User: The target is the ribonuclease VapC from Pseudomonadota.
Target sequence: MAVFDTSAVLAILLGEPGGDTAAAQLIDSLVSTVNVIEVLTRLVDGGATVSKAEAFFLQLGLQVVDLDHHQAIDAAGLRAATRHRGLSLGDRACLALARREGLPVLTADRQWEGLDVGVDIRQIR
Starting minibinder: REFSREELEEAEREFDENYYRLRDRLAARGEGLSGEEYYELLKENIERFRAYMEALEEYQRRKRRQ

Co-folded model of the target and the binder:
Amino acid sequence: MAVFDTSAVLAILLGEPGGDTAAAQLIDSLVSTVNVIEVLTRLVDGGATVSKAEAFFLQLGLQVVDLDHHQAIDAAGLRAATRHRGLSLGDRACLALARREGLPVLTADRQWEGLDVGVDIRQIR
Amino acid sequence: REFSREELEEAEREFDENYYRLRDRLAARGEGLSGEEYYELLKENIERFRAYMEALEEYQRRKRRQ
């Protein structure tokens, strides 16, 4: 079980390096709705309709978790510890979900390496 | 090689048909799967999706240059 960030989901869907490693973790794994926005937007930018983008994403079987009030506060609190690495709003939402659930995060983003934010951060490539 | 509109539409139909078929197979099997077993059942459909997106992005890229 893990929380997937946007880069890990896209590595699966678009065949980027590390996608097979990430896909082995799909069962019982989670993704924040904030990261779903980013995934679907990438597919739409590539030309898919929103409906097709959603269908592609849903086949993965990830549990989609809404960003709630407590996660929003936690994500805001992560700003100081993550600003120097350039982590986005979606990255902090992903980390907030992982902190709430006590789960590792899967990512392809090297900017997350070495962050001390109480989350086990696992690189997929 | 440029993809025709007809080729892109056919790739889309093939993905749609396979997606629903494989989704139903996965629902029938669902219990007790490891993550690796789950991915193996999805892999063909994911590969078809990847091929479709590559074609779609290439079509849009060439269209923008014209």
């Amino acid at each position: 079980m893990a929380v997937f960030d946007t880069s890990a989901v896209l590595a699966i869907l678009l065949g980027e390096p590390g996608g097979d490693t990430a896909a082995a973790q799909l069962i019982d794994s989670l993704v924040s709705t904030v990261n779903v926005i980013e995934v679907l937007t990438r597919l739409v930018d590539g030309g898919a309709t929103v409906s097709k983008a959603e269908a592609f994403f849903l086949q993965l079987g990830l549990q989609v978790v809404d960003l709630d009030h407590h996660q929003a506060i936690d994500a805001a609190g992560l700003r100081a510890a993550t600003r120097h690495r350039g982590l986005s709003l979606g990255d902090r939402a992903c980390l907030a979900l992982a902190r709430r659930e006590g789960l590792p995060v899967l990512t392809a983003d090297r900017q997350w390496e070495g962050l001390d934010v109480g989350v086990d951060i696992r690189q997929i490539r | 090689r440029e993809f025709s509109r007809e080729e892109l539409e056919e790739a889309e139909r093939e993905f749609d048909e396979n997606y629903y078929r494989l989704r139903d197979r996965l629902a029938a099997r669902g219990e007790g799967l490891s993550g690796e077993e789950y991915y193996e059942l999805l892999k063909e459909n994911i590969e078809r999706f990847r091929a479709y997106m590559e074609a779609l992005e290439e079509y849009q890229r060439r269209k923008r240059r014209q």

Model: Every structure and outcome here is computed rather than measured.

User: What does D16Y/N45H/M53G/L56A do to the starting binder?

Model: It is expected to reduce affinity, and no reliable pose emerges. Originally, Asp16 pairs with the target's Lys52, Asn45 hydrogen bonds to its Gln59, and Met53 and Leu56 cover its Leu14, Leu43 and Gly46 to Ala48. Losing charge and nonpolar bulk together could explain the result.

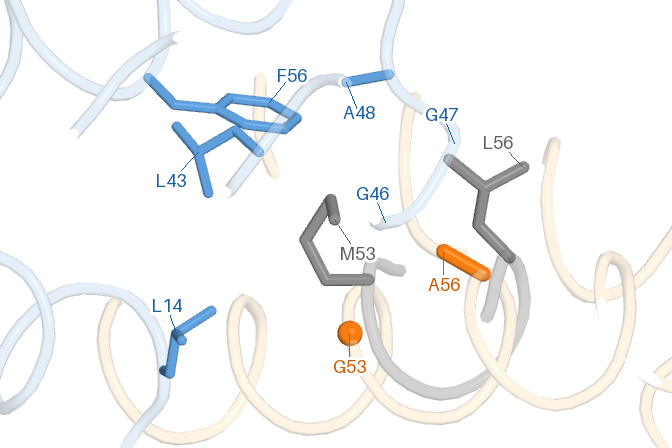
M53G/L56A near Leu14, Leu43 and Gly46 to Ala48, with old side chains gray, new ones orange and target residues blue. Here and below, any dashes link polar atoms that lie close in one sampled model; some don't hold up in repeat predictions, and the text doesn't count them.

User: And I46L/R50L?

Model: The modelled interaction gets weaker, with the binder's placement uncertain. Ile46 only grazes the target, whereas Arg50 hydrogen bonds to the backbone of its Ile12 and lies against Leu14 and Gly15. A leucine side chain cannot make that bond, which may matter.

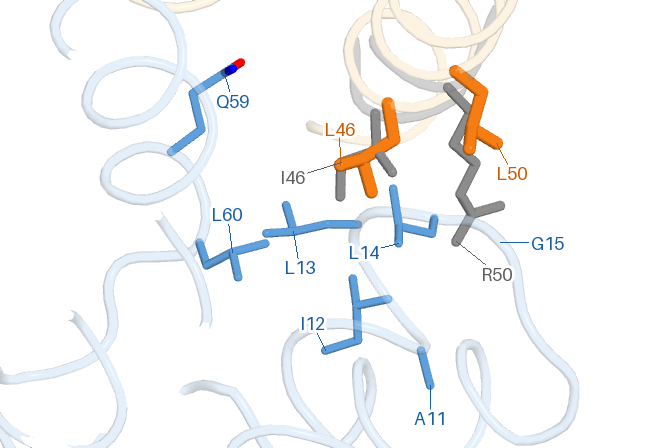
I46L/R50L beside the target's Ile12, Leu14, Gly15 and Leu60.

User: What about F49W/R50H?

Model: Predicted affinity is essentially unchanged. Phe49 touches the target's Leu13, Leu43 and Phe56; tryptophan keeps Phe56 but shifts toward Ala48 and Lys52. His50 bonds to the target backbone at Leu13 instead of Ile12, so these replacements may preserve enough of the original roles.

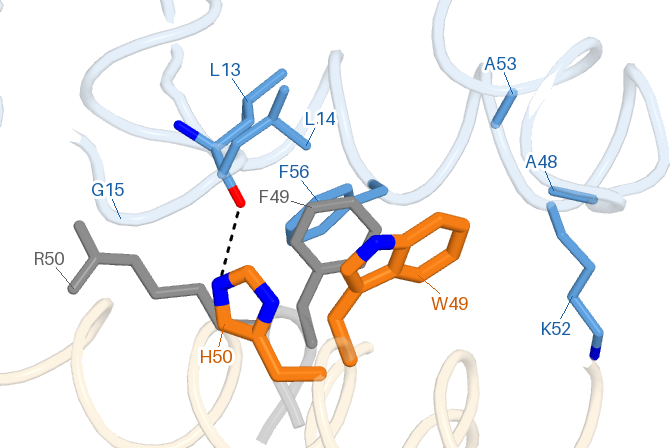
F49W/R50H with the target's Leu13, Leu14, Ala48, Lys52 and Phe56.

User: How does Y39M/N45Y fare?

Model: The complex is predicted to be about as stable as before. Met39 gives up tyrosine's hydrogen bond to the target's Asp20, while Tyr45 trades a bond to its Gln59 for packing against Phe56 and Gln59. Loss and gain may cancel.

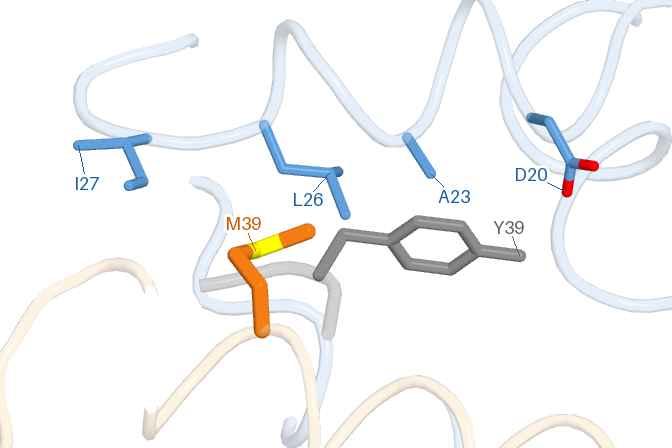
Y39M near the target's Asp20, Ala23 and Leu26.

User: What happens with E36F/Y39Q/I46N/E57S?

Model: This variant is predicted to destabilize the complex and has no dependable pose. It removes Glu57's salt bridge to the target's Arg42 and Tyr39's ring beside Asp20, and makes position 46 polar near hydrophobic target residues. Any of these could contribute.

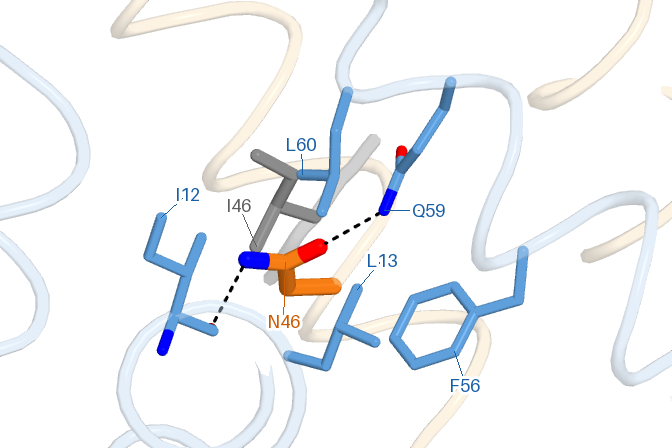
I46N near the target's Ile12, Phe56 and Leu60.

User: And N45A/K63L?

Model: The modelled interaction gets much stronger, making this the current lead. Ala45 gives up the hydrogen bond to the target's Gln59 and rests against its Phe56. The binder's Tyr19 also reaches Phe56, and Ile46 engages both Phe56 and Leu60. A small side chain plausibly lets these nonpolar surfaces close together. Position 63 has no lasting target contact either way, though its contribution cannot be separated.

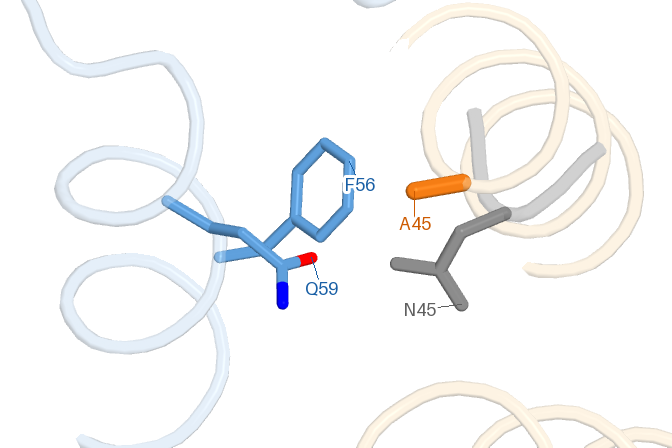
N45A beside the target's Phe56 and Gln59.

User: What does F15M/D16H/Y19D/Y38F do to that lead?

Model: Expected affinity drops sharply, and the model cannot place the binder with confidence. In the lead, Phe15 and Tyr19 both lie against the target's Phe56, Asp16 pairs with its Lys52, and Tyr38 touches its Ile27. Removing the rings around Phe56 along with that salt bridge is a likely cause.

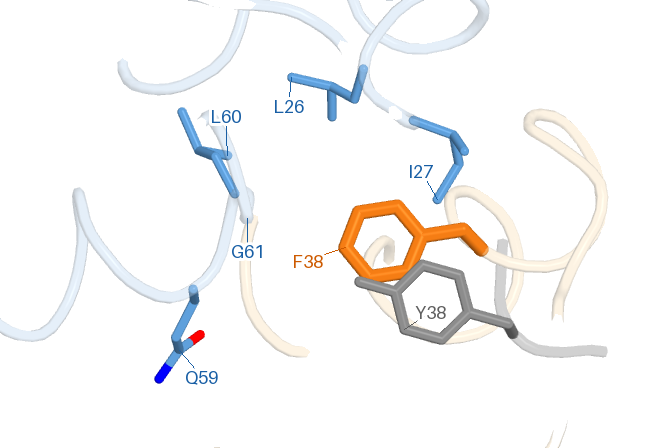
Y38F near the target's Leu26, Ile27 and Leu60.

User: How about E31G/Y38H?

Model: It is expected to enhance affinity and becomes the current lead. His38 keeps tyrosine's contact with the target's Ile27, and a backbone hydrogen bond appears between the binder's Tyr19 and the target's Gln59. Gly31 sits in a loop without steady target contact. The contacts leave unclear which mutation helps.

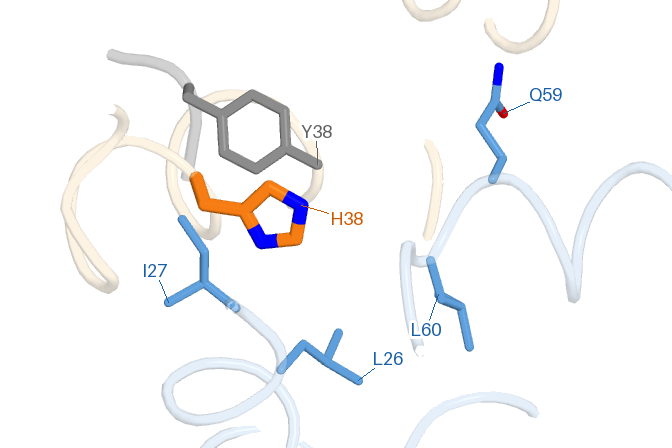
Y38H beside the target's Leu26 and Ile27.

User: And Y39A/Q60N?

Model: The pair is predicted to destabilize the complex greatly. Tyr39 lies across the target's Asp20, Ala23 and Ala24, which alanine no longer holds. Binder position 60 makes only glancing contact before and after, so the missing ring is the likelier cause.

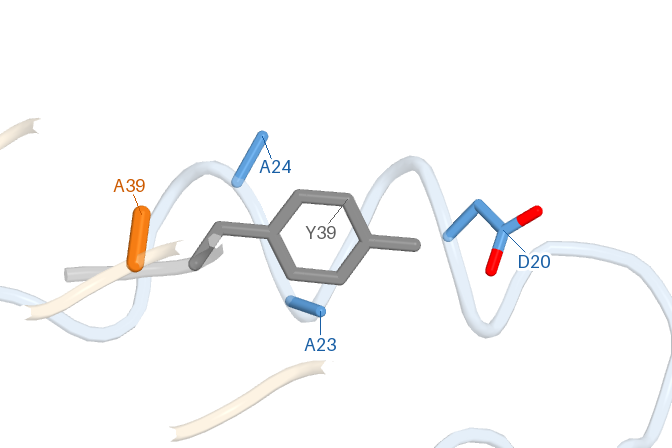
Y39A with the target's Asp20, Ala23 and Ala24.

User: What comes of L22I/E57V?

Model: A much weaker modelled interaction. Ile22 meets the target's Gln59 just as leucine does, but Val57 loses the salt bridge to its Arg42 and scarcely reaches Gly46. The lost charge may be responsible, and both new residues also branch near the backbone, which suits helices less well.

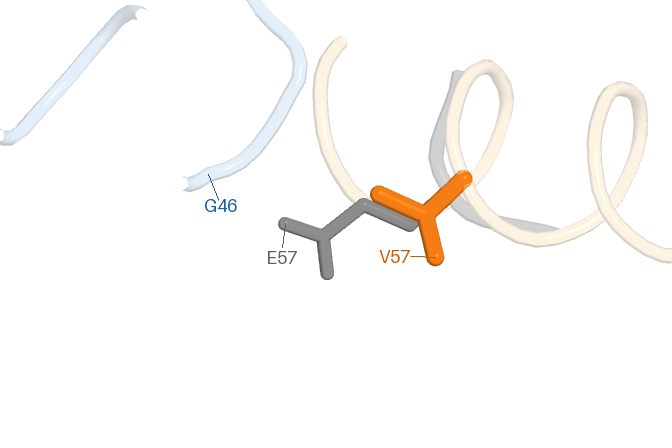
E57V near the target's Gly46, with the old binder laid onto the new pose.

User: What about D16E/L26Y/F49Y/L56F?

Model: A large reduction in affinity is expected, with no trustworthy pose. Tyr49 adds a hydroxyl where phenylalanine meets the target's nonpolar Leu13, Leu43 and Phe56. Position 56 gains bulk where leucine fits against the target's Gly47 and Ala48. Both are plausible problems, but neither is isolated.

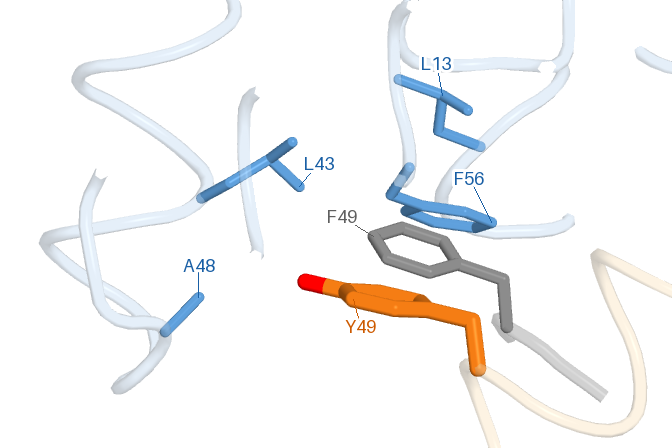
F49Y among the target's Leu13, Leu43 and Phe56.

User: And E12W/G35Y/I46A/F49Y?

Model: Predicted stability falls steeply, and the docking is unresolved. Besides repeating the hydroxyl at 49, this removes Glu12's salt bridge to the target's Lys52 and shortens Ile46, which touches its Ile12, Phe56 and Leu60. The hydrophobic center probably suffers.

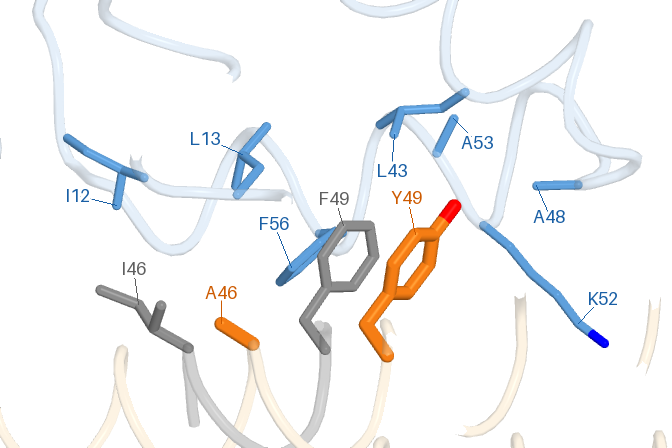
I46A/F49Y near the target's Ile12, Leu13, Leu43 and Phe56.

User: How does E12F/D16E turn out?

Model: The modelled interaction gets far weaker. Both original acids pair with the target's Lys52. Phe12 instead leans on Lys52, Ala55 and Phe56, while Glu16 makes no stable contact. The binder's Glu9 picks up the lysine, but Tyr19 leaves Phe56. Acid placement seems to matter as well as charge.

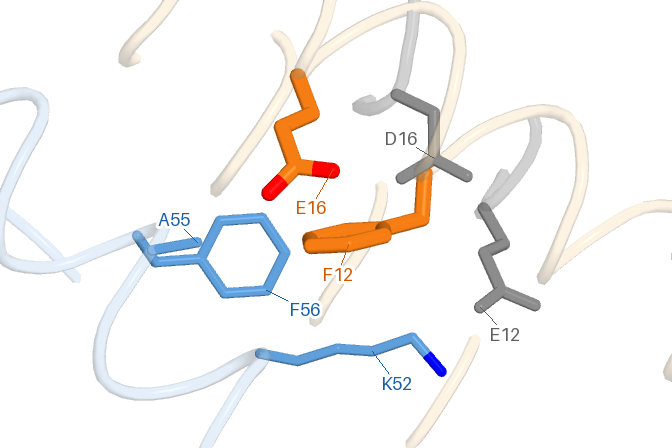
E12F/D16E beside the target's Lys52, Ala55 and Phe56.

User: And L22F/A45F?

Model: It is expected to reduce affinity substantially. Phe22 retains contact with the target's Gln59, and Phe45 touches Gln59 as well as Phe56, but Tyr19's backbone bond to Gln59 disappears. Tyrosine at 45 is tolerated in the earlier Y39M/N45Y variant, so crowding by the two rings together is one possibility.

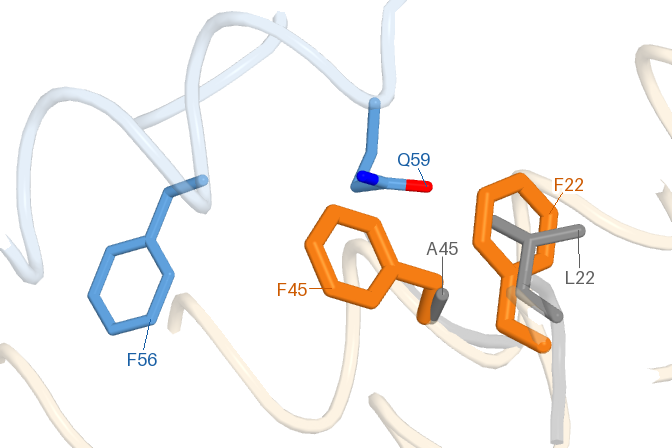
L22F/A45F around the target's Phe56 and Gln59.

User: What does E12D/L26R/R50K/L56F do?

Model: It is predicted to destabilize the complex severely. Asp12 preserves the salt bridge to the target's Lys52, but Phe56 on the binder loses leucine's contact with the target's Ala48. Lys50 keeps neither arginine's bond to the target's Ile12 backbone nor the salt bridge it makes to Asp20 in the lead. Positive charge alone appears insufficient there.

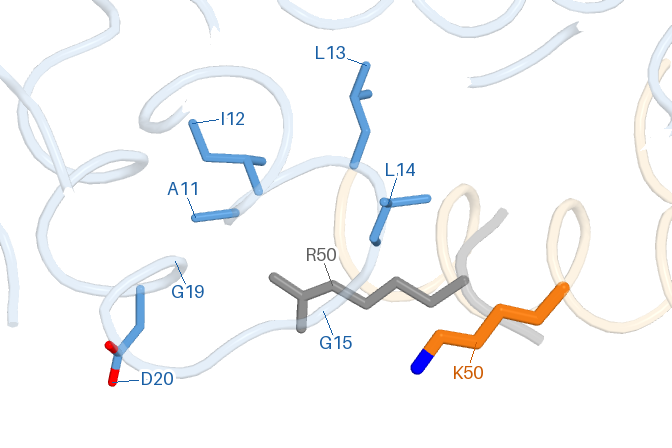
R50K near the target's Ile12, Leu14 and Asp20.

User: How about L22A/Y52W/M53F/R62Q?

Model: The modelled interaction gets stronger, and this becomes the current lead. Trp52 keeps tyrosine's contact with the target's Lys52 and adds Ala48. Phe53 covers the same target residues as methionine: Leu14, Leu43 and Gly46. Ala22 largely withdraws from the target's Gln59, while the binder's Leu42 now meets Gln59 and Leu60; Gln62 stays off the interface. Broader rings and less bulk at 22 may improve the fit, though the credit cannot be divided.

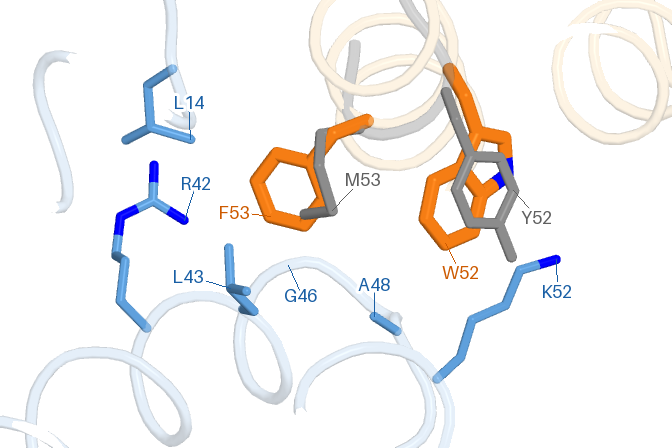
Y52W/M53F with the target's Leu14, Leu43, Gly46, Ala48 and Lys52.

User: And A22Y/F49M?

Model: Affinity is expected to fall a long way. Met49 keeps the target's Phe56 and reaches Gln59, but abandons Leu13 and Leu43. Tyr22 presses on Gln59, and Tyr19 loses its backbone bond there. Both the missing ring at 49 and the extra bulk at 22 could hurt.

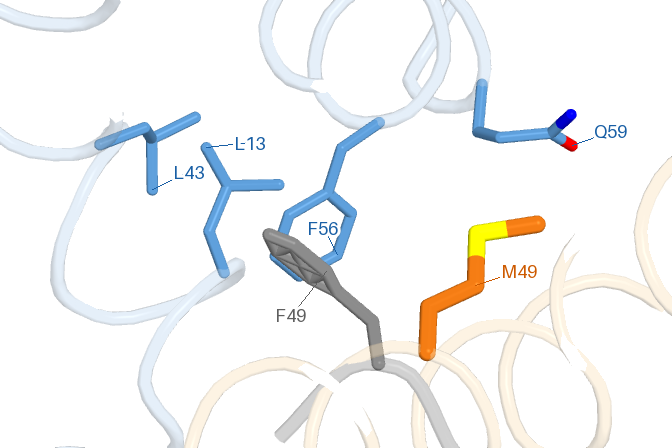
F49M among the target's Leu13, Leu43, Phe56 and Gln59.

User: What about Y19G/R23S/L33H/Y39W?

Model: The prediction is a much less stable complex. Gly19 keeps the backbone bond to the target's Gln59 but has no ring to cover Ala55 and Phe56. Trp39 still bonds to the target's Asp20, although Arg50's salt bridge to it is lost. Positions 23 and 33 remain peripheral, making Tyr19's removal a reasonable suspect.

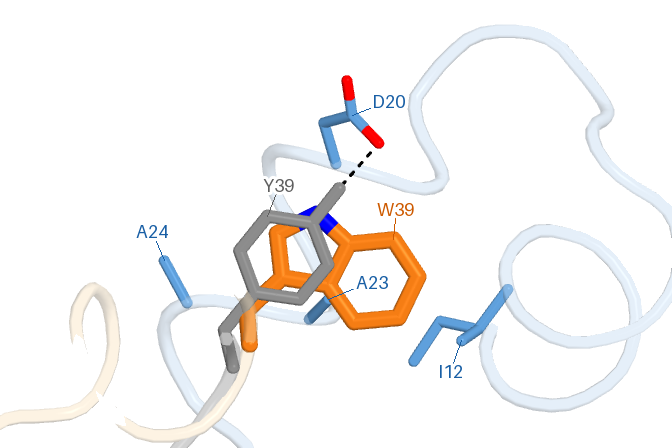
Y39W beside the target's Ile12, Asp20 and Ala23.

User: And E12Y/Y39K?

Model: The modelled interaction weakens greatly. Tyr12 touches the target's Lys52 without a salt bridge, and Asp16 loses its own. Lys39 forms no lasting contact, despite the opposite charge on the target's Asp20. Both polar attachment sites appear compromised.

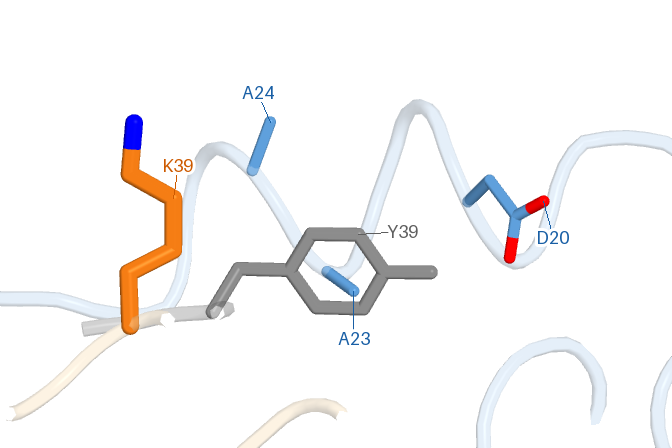
Y39K near the target's Asp20, Ala23 and Ala24.

User: Which design is best overall, and what does this target want?

Model: The best carries L22A/E31G/Y38H/N45A/Y52W/M53F/R62Q/K63L. It has a confidently modelled interface and is predicted to bind far more strongly than the start.
Its sequence: REFSREELEEAEREFDENYYRARDRLAARGGGLSGEEHYELLKEAIERFRAWFEALEEYQRQLRRQ

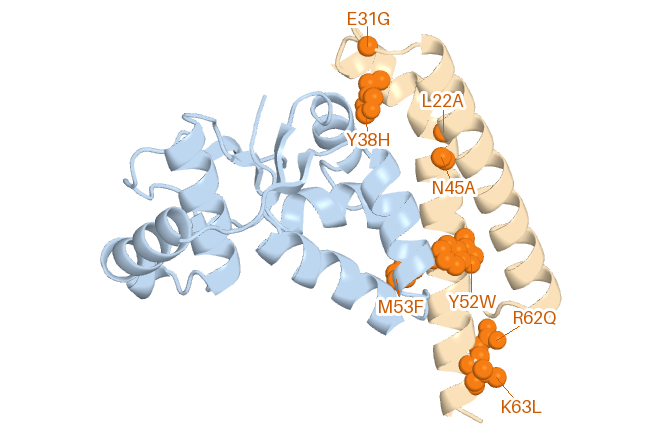
The whole final complex, with the target pale blue, the binder pale orange and side chains that differ from the start as orange spheres.

The predictions favor a nonpolar center around the target's Phe56, built from rings at binder positions 15, 19 and 49, isoleucine at 46 and alanine at 45. Beside it, Trp52, Phe53 and Leu56 cover the target's Leu14, Leu43, Gly46 to Ala48 and Lys52. A small residue at 22 suits the area by the target's Gln59, and histidine at 38 fits against its Ile27.

Around that center, they favor Glu12 and Asp16 for the target's Lys52, Glu57 for its Arg42, Tyr39 for its Asp20, and Arg50 for both Asp20 and the Ile12 backbone. They disfavor removing those acids or the ring at 19, shortening Ile46, adding bulk at 22 or 56, tyrosine or methionine at 49, and lysine at 39 or 50. Because the mutations come in groups, each individual preference remains an inference.